# A minibinder against rat peptidoglycan recognition protein 1

The starting design is a 93-residue minibinder that lays its helix against the N-acetylmuramoyl-L-alanine amidase domain of rat peptidoglycan recognition protein 1. All structures and outcomes here are computed, not measured.

Target: KPVRYVVISHTAGSFCSSPDSCEQQARNVQLYQMKQLGWCDVAYNFLIGEDGHVYEGRGWTIKGDHTGPIWNPMSIGITFMGDYSHRVPAKRALRAALNLLKCGVSEGFLRSNYEVKGHRDVQSTLSPG

Starting binder: NLDDFFDNVDYDKDIIILKYDDDETGIKLVLKFEKIKDLSDDKYEMKVTIKTEKDGKVYEKVFTVTVKKGSTLLPIEVVIDIVIAILAILDDN

Predicted structure:
């Protein structure tokens, strides 16, 4: 069943600007969460680098672990790799996010009327409403 | 450049309006902060309005944030909501 929500976050960690470094950064995030936090896999469905590429975490069909038991099964978690407390992601990264969402709708993983949320939006409600 | 536009914000002002026109995408972005009150010795409570516009399509979101006095940076929740506003206006559907 296609999900209705997309949750946007950032890793608050290092940026990466090339496919080689962004592949490594996505792996670093995965290894940290698995080894230091004890998770079964990376929390996010997808990660996006400043290189403008999408890196698959849990993908479209596996429930993420980004926002809690109510929102995780109803949403796709997308994180930008970097610390965005002072800047917006590069246009190529924003385009990658948009193209990913268009692909999700085209392939039937997202509803055509999906809603995009930030972590603040989901943490303040127990139900999407 | 969009990712450079939001440096050095002065939150001591009662009203802040930042406008950005992106020639490459055709997006017009307005970011407005309005001081609600001194929340504490080191924090303001601010009302934030984010508006994007492209080819007659408009997206707008209004919310409140807490801003640390002396900061010149956008809060992460504002940056995330700017991302959301850009994605909403770029979506052809």

Binder Val79, Ile82, Val83, Ile86, Leu87 and Leu90 cover a hydrophobic surface that includes target Val88, Leu94 and Leu98. At its edges, binder Asp22 and Glu24 form salt bridges with target Lys91, and binder Asp81 with target Arg120. Below, target residues are always labelled as such; all others are the binder's.

## Asp81 to Glu, Ile84 to Met

Asp81 to Glu with Ile84 to Met — predicted call: far worse. Asp81 pairs with target Arg120, and Ile84 rests on target Val116 and Lys117. The variant cannot be placed reliably, so crowding by the longer side chains is only a guess. The starting design stays.

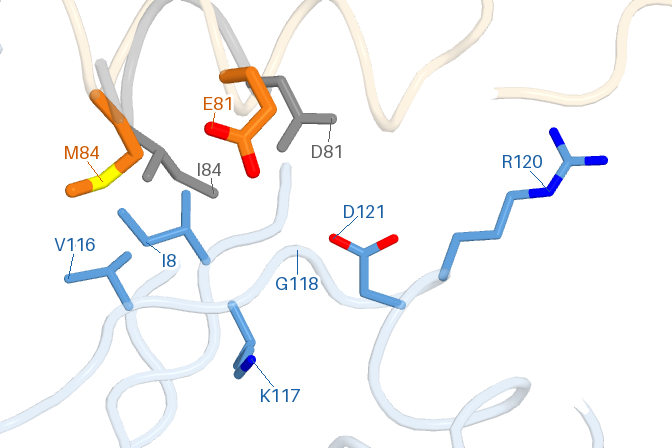
Asp81 to Glu and Ile84 to Met, with old side chains gray, new ones orange, and target residues including Val116, Lys117 and Arg120 blue. Only one of the repeated predictions is pictured each time, with dashes for its possible hydrogen bonds; the text follows the consensus of the predictions, so the two can differ.

## Leu74 to Asn, Asp91 to Val

Leu74 to Asn with Asp91 to Val is predicted to impair binding. Val91 touches target Tyr114 but lacks the aspartate's hydrogen bond to it, while Asn74 loses a faint contact with target Ser85 and His86. Either loss could matter, and neither mutation is kept.

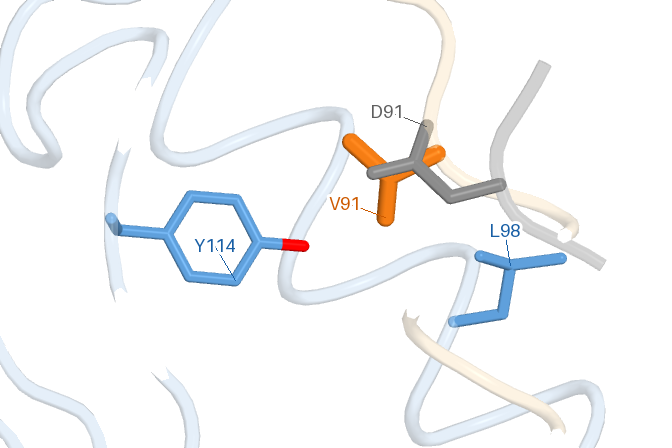
Asp91 to Val, with target Leu98 and Tyr114.

## Leu73 to Glu, Asp91 to Ala

Relative to the best design so far, Leu73 to Glu with Asp91 to Ala leaves the modelled interaction about as strong. Glu73 lies against target His86 as leucine does, and Ala91 only grazes target Leu98 and Tyr114. The lost hydrogen bond may be dispensable, or offset by new Phe6 contacts. The pair is dropped.

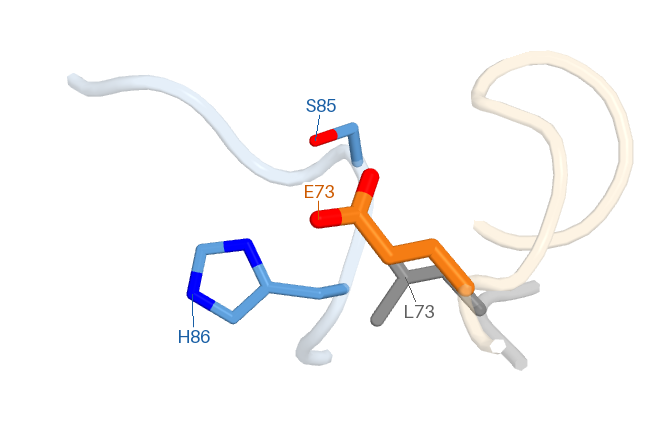
Leu73 to Glu, with target Ser85 and His86.

## Val79 to Glu, Asp81 to Tyr

Introducing Val79 to Glu and Asp81 to Tyr sharply lowers predicted affinity. No dependable pose emerges. Plausible causes are a charge placed against hydrophobic target Val88 and the removal of the acid that pairs with target Arg120. Both mutations are discarded.

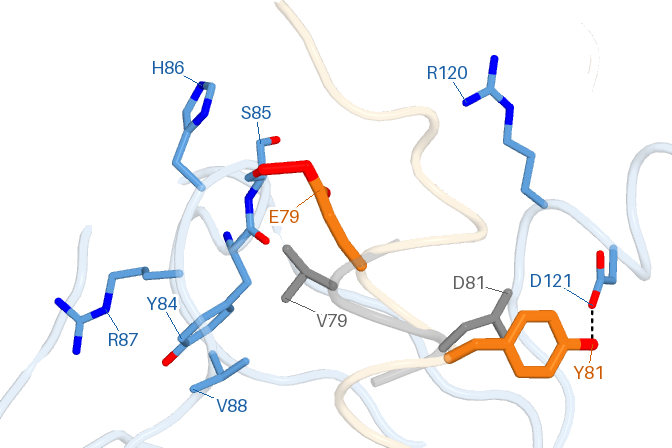
Val79 to Glu and Asp81 to Tyr, with target Tyr84, Val88, Arg120 and Asp121.

## Asp92 to Asn

With Asp92 to Asn, the modelled association improves. Asp92 has no stable partner, and Asn92 merely brushes target Lys102, so local contacts explain little. Elsewhere, Leu74 and Ile76 gain backbone hydrogen bonds to target His86 and Ser85, and Glu24 pairs with target Arg95, although Asp81 loses its salt bridge. This becomes the best design so far.

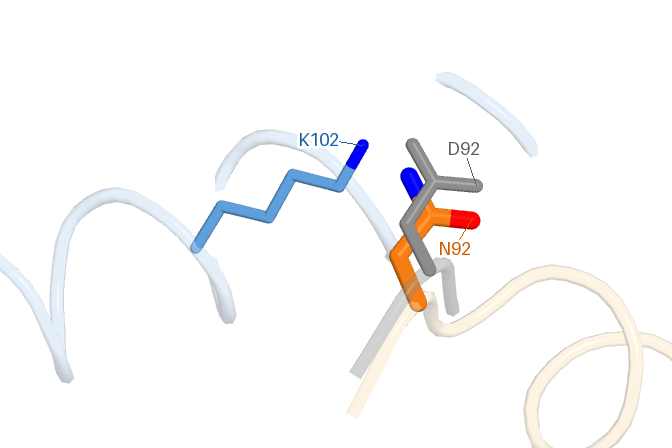
Asp92 to Asn, with target Lys102.

## Leu2 to Asp, Ile76 to Lys

Leu2 to Asp with Ile76 to Lys — predicted call: far better. Position 2 trades packing on target Val88 for a backbone hydrogen bond with target Lys91 and a salt bridge with target Arg95. Lys76 retains only the isoleucine's packing against target Ser85. An acid meeting a basic patch is a likely explanation, though the two effects are not separated. Both are carried forward.

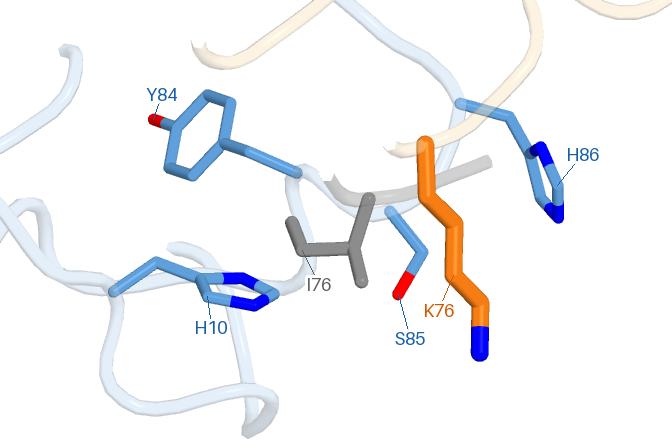
Ile76 to Lys, with target His10, Tyr84, Ser85 and His86.

## Asp55 to Asn, Val79 to Ala

Asp55 to Asn with Val79 to Ala is expected to weaken binding. Position 55 stays off the interface. Ala79 still meets target Arg87 and Val88 but loses target His86, and the binder shifts, suggesting that alanine underfills this spot. Neither is kept.

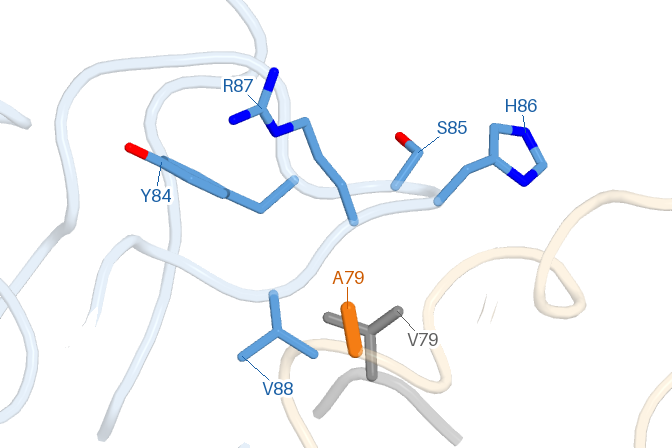
Val79 to Ala, with target residues Tyr84 through Val88.

## Lys76 to Ser, Ala88 to Gln

Relative to the best design so far, Lys76 to Ser with Ala88 to Gln makes the computed interaction slightly stronger. Ser76 stays against target Ser85. Where alanine hardly reaches target Val116, Gln88 hydrogen-bonds to the backbone of target Tyr114 and Val116. Those bonds may help, as may shedding a positive charge. Both are retained.

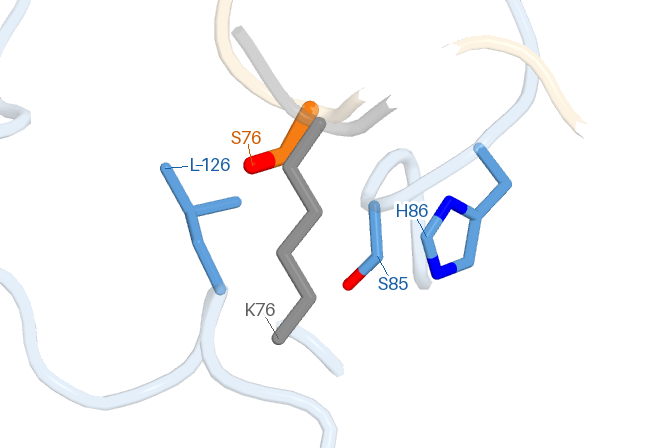
Lys76 to Ser, with target Ser85, His86 and Leu126.

## Glu24 to Asp, Leu87 to Gln

Introducing Glu24 to Asp and Leu87 to Gln decreases predicted affinity. Asp24 preserves the salt bridge with target Arg95. Gln87 adds hydrogen bonds to the backbone of target Leu94 and Leu98 but loses target Leu101. These bonds may not repay the cost of stripping water from an amide among hydrophobic neighbours. The pair is dropped.

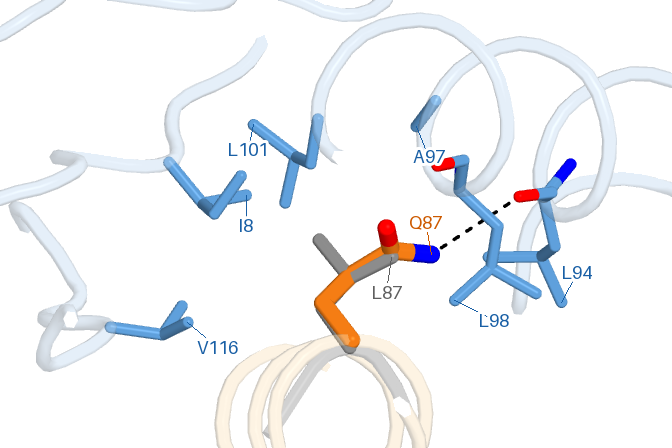
Leu87 to Gln, with target Leu94, Ala97, Leu98, Leu101 and Val116.

## Tyr20 to Ile, Gln88 to Phe

With Tyr20 to Ile and Gln88 to Phe, the modelled association deteriorates. Ile20 gives up the tyrosine's contact with target Lys91, and the Phe88 ring cannot replace the glutamine's hydrogen bonds. Neither new residue engages the target, and the pose moves. Both are set aside.

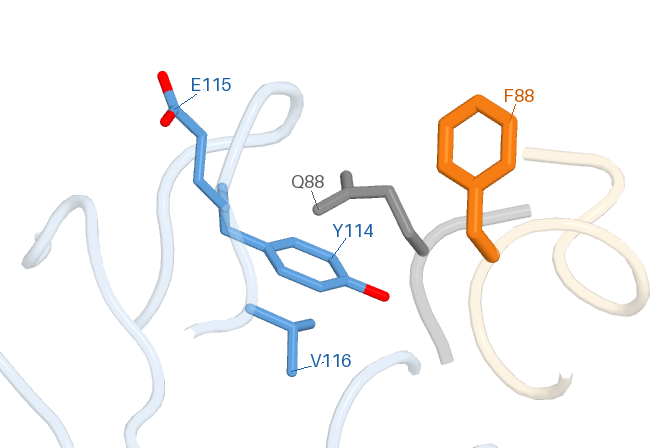
Gln88 to Phe, with target Tyr114, Glu115 and Val116.

## Ser76 to Gln

Ser76 to Gln — predicted call: about the same. Gln76 keeps the packing on target Ser85 and adds hydrogen bonds with target His10, Ser85 and Arg120. Contacts lost by Thr25 and Asn92 may cancel any benefit. Serine stays.

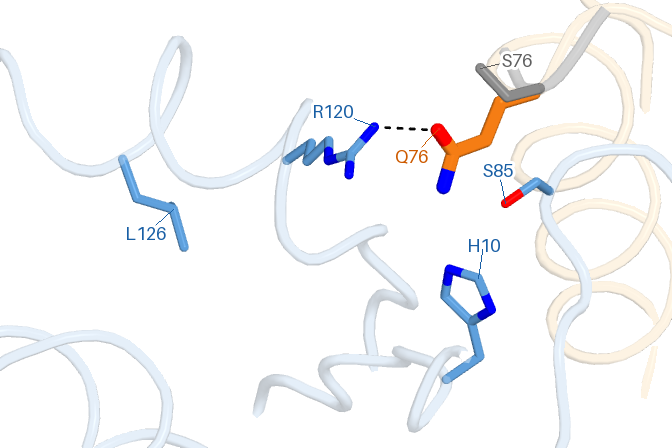
Ser76 to Gln, with target His10, Ser85 and Arg120.

## Asp21 to Glu, Asp81 to Glu

Asp21 to Glu with Asp81 to Glu is predicted to make little difference to binding. Position 21 keeps its backbone hydrogen bond to target Lys91. Asp81 has no lasting contact here, while Glu81 approaches the like-charged target Asp121. This tolerance casts suspicion on Met84 in the first variant, although the background differs. Neither is adopted.

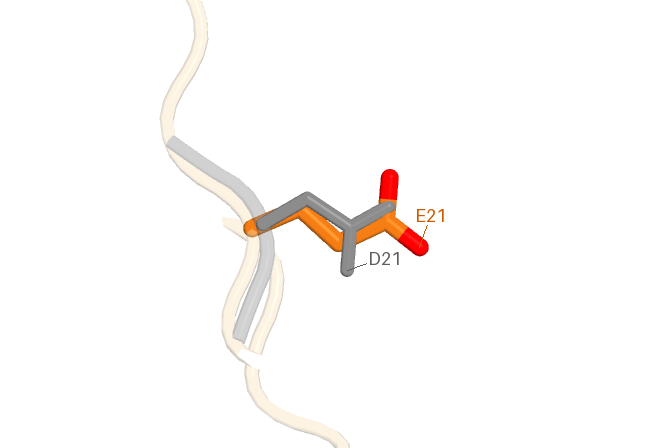
Asp21 to Glu, with no target residue near enough to draw.

## Ile17 to Thr, Ser76 to Lys

Relative to the best design so far, Ile17 to Thr with Ser76 to Lys makes the computed interaction weaker. Neither residue at 17 engages the target. Lys76 gains a backbone hydrogen bond with target Ser85 but sits near target Arg120. Repulsion is plausible, as is an effect of Thr17 on the binder's fold. Both are dropped.

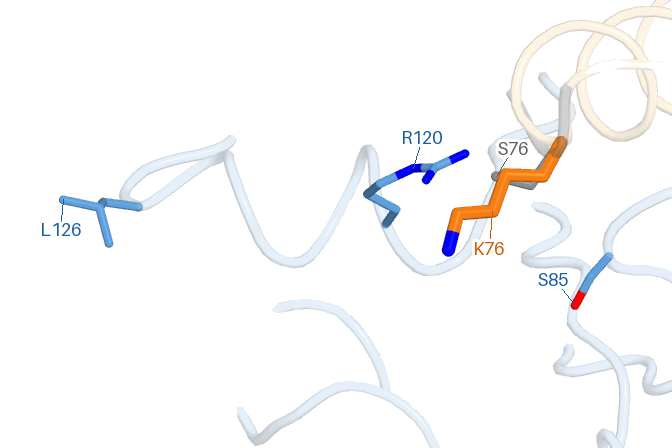
Ser76 to Lys, with target Ser85, Arg120 and Leu126.

## Asp2 to Leu, Asn8 to Ala

Introducing Asp2 to Leu and Asn8 to Ala greatly reduces predicted affinity. Leu2 returns to target Val88, abandoning target Lys91 and Arg95, while position 8 remains out of contact. This mirrors the earlier large gain and points to Asp2, though it is never changed alone. Neither is kept.

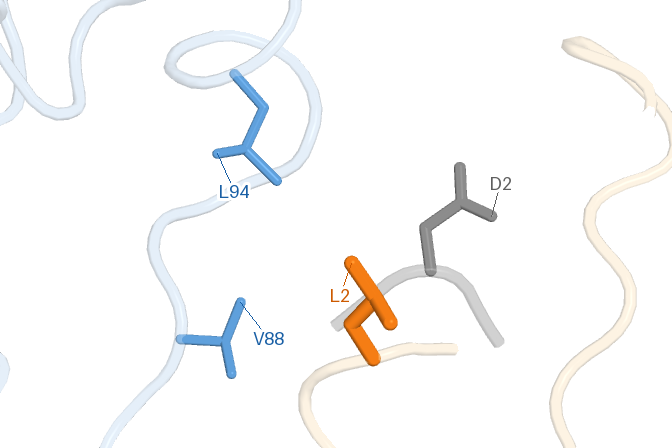
Asp2 to Leu, with the old binder laid onto the new pose beside target Val88 and Leu94.

## Phe5 to Asp, Asp91 to Ser

With Phe5 to Asp and Asp91 to Ser, the modelled association improves. Asp5 gives up the phenylalanine's contacts with target Val88 and Lys91. Ser91 replaces a now unengaged aspartate and hydrogen-bonds to the backbone of target Ser112 and Tyr114. A small hydroxyl side chain may suit that edge, though Asp5 could also contribute. Both are kept.

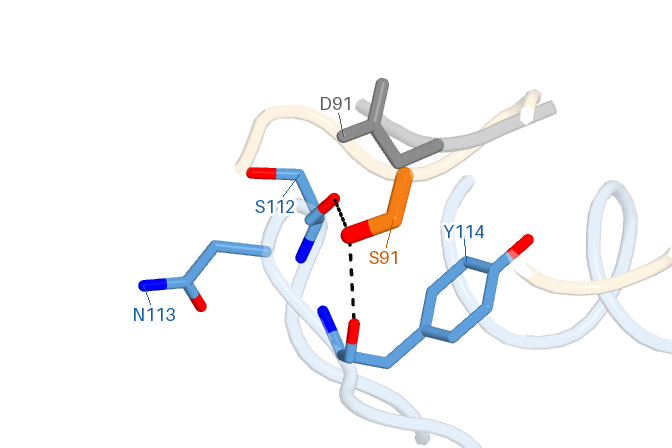
Asp91 to Ser, with target Ser112, Asn113 and Tyr114.

## The resulting design

The last variant is the best overall, with predicted binding far better than the start. It carries Leu2 to Asp, Phe5 to Asp, Ile76 to Ser, Ala88 to Gln, Asp91 to Ser and Asp92 to Asn.

Final binder: NDDDDFDNVDYDKDIIILKYDDDETGIKLVLKFEKIKDLSDDKYEMKVTIKTEKDGKVYEKVFTVTVKKGSTLLPSEVVIDIVIAILQILSNN

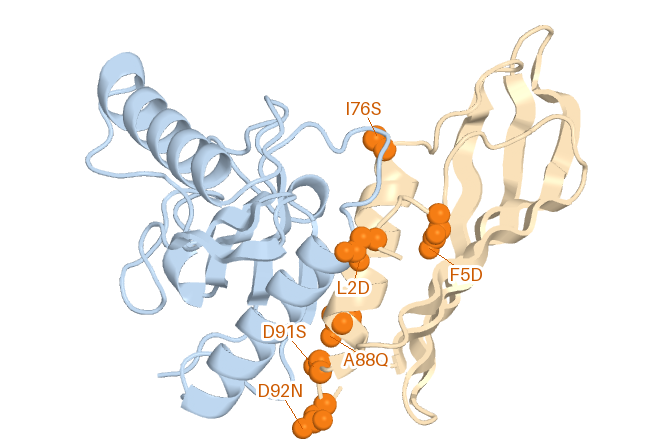
The final complex, with the target pale blue, the binder pale orange, and side chains that differ from the start as orange spheres.

## What this target wants

The predictions favor a hydrophobic helix face: Val79 and Ile82 on target Val88, and Val83, Ile84, Leu87 and Leu90 across target Leu94, Leu98 and Val116. Beside it they favor neutral polar residues at 88, 91 and 92, which hydrogen-bond to the backbone between target Ser112 and Val116.

Near target Lys91 and Arg95, they favor acids such as Asp22 and Glu24, with packing from Tyr20. Aspartate also appears preferable to leucine at 2, although Asp2 is not among the final model's contacts. At 76, serine and glutamine do about equally well.

Judging from paired mutations, the predictions argue against shrinking or charging Val79, lengthening Ile84, making Leu87 polar, or placing phenylalanine at 88 or lysine at 76. Extra hydrogen bonds alone do not guarantee better predicted binding.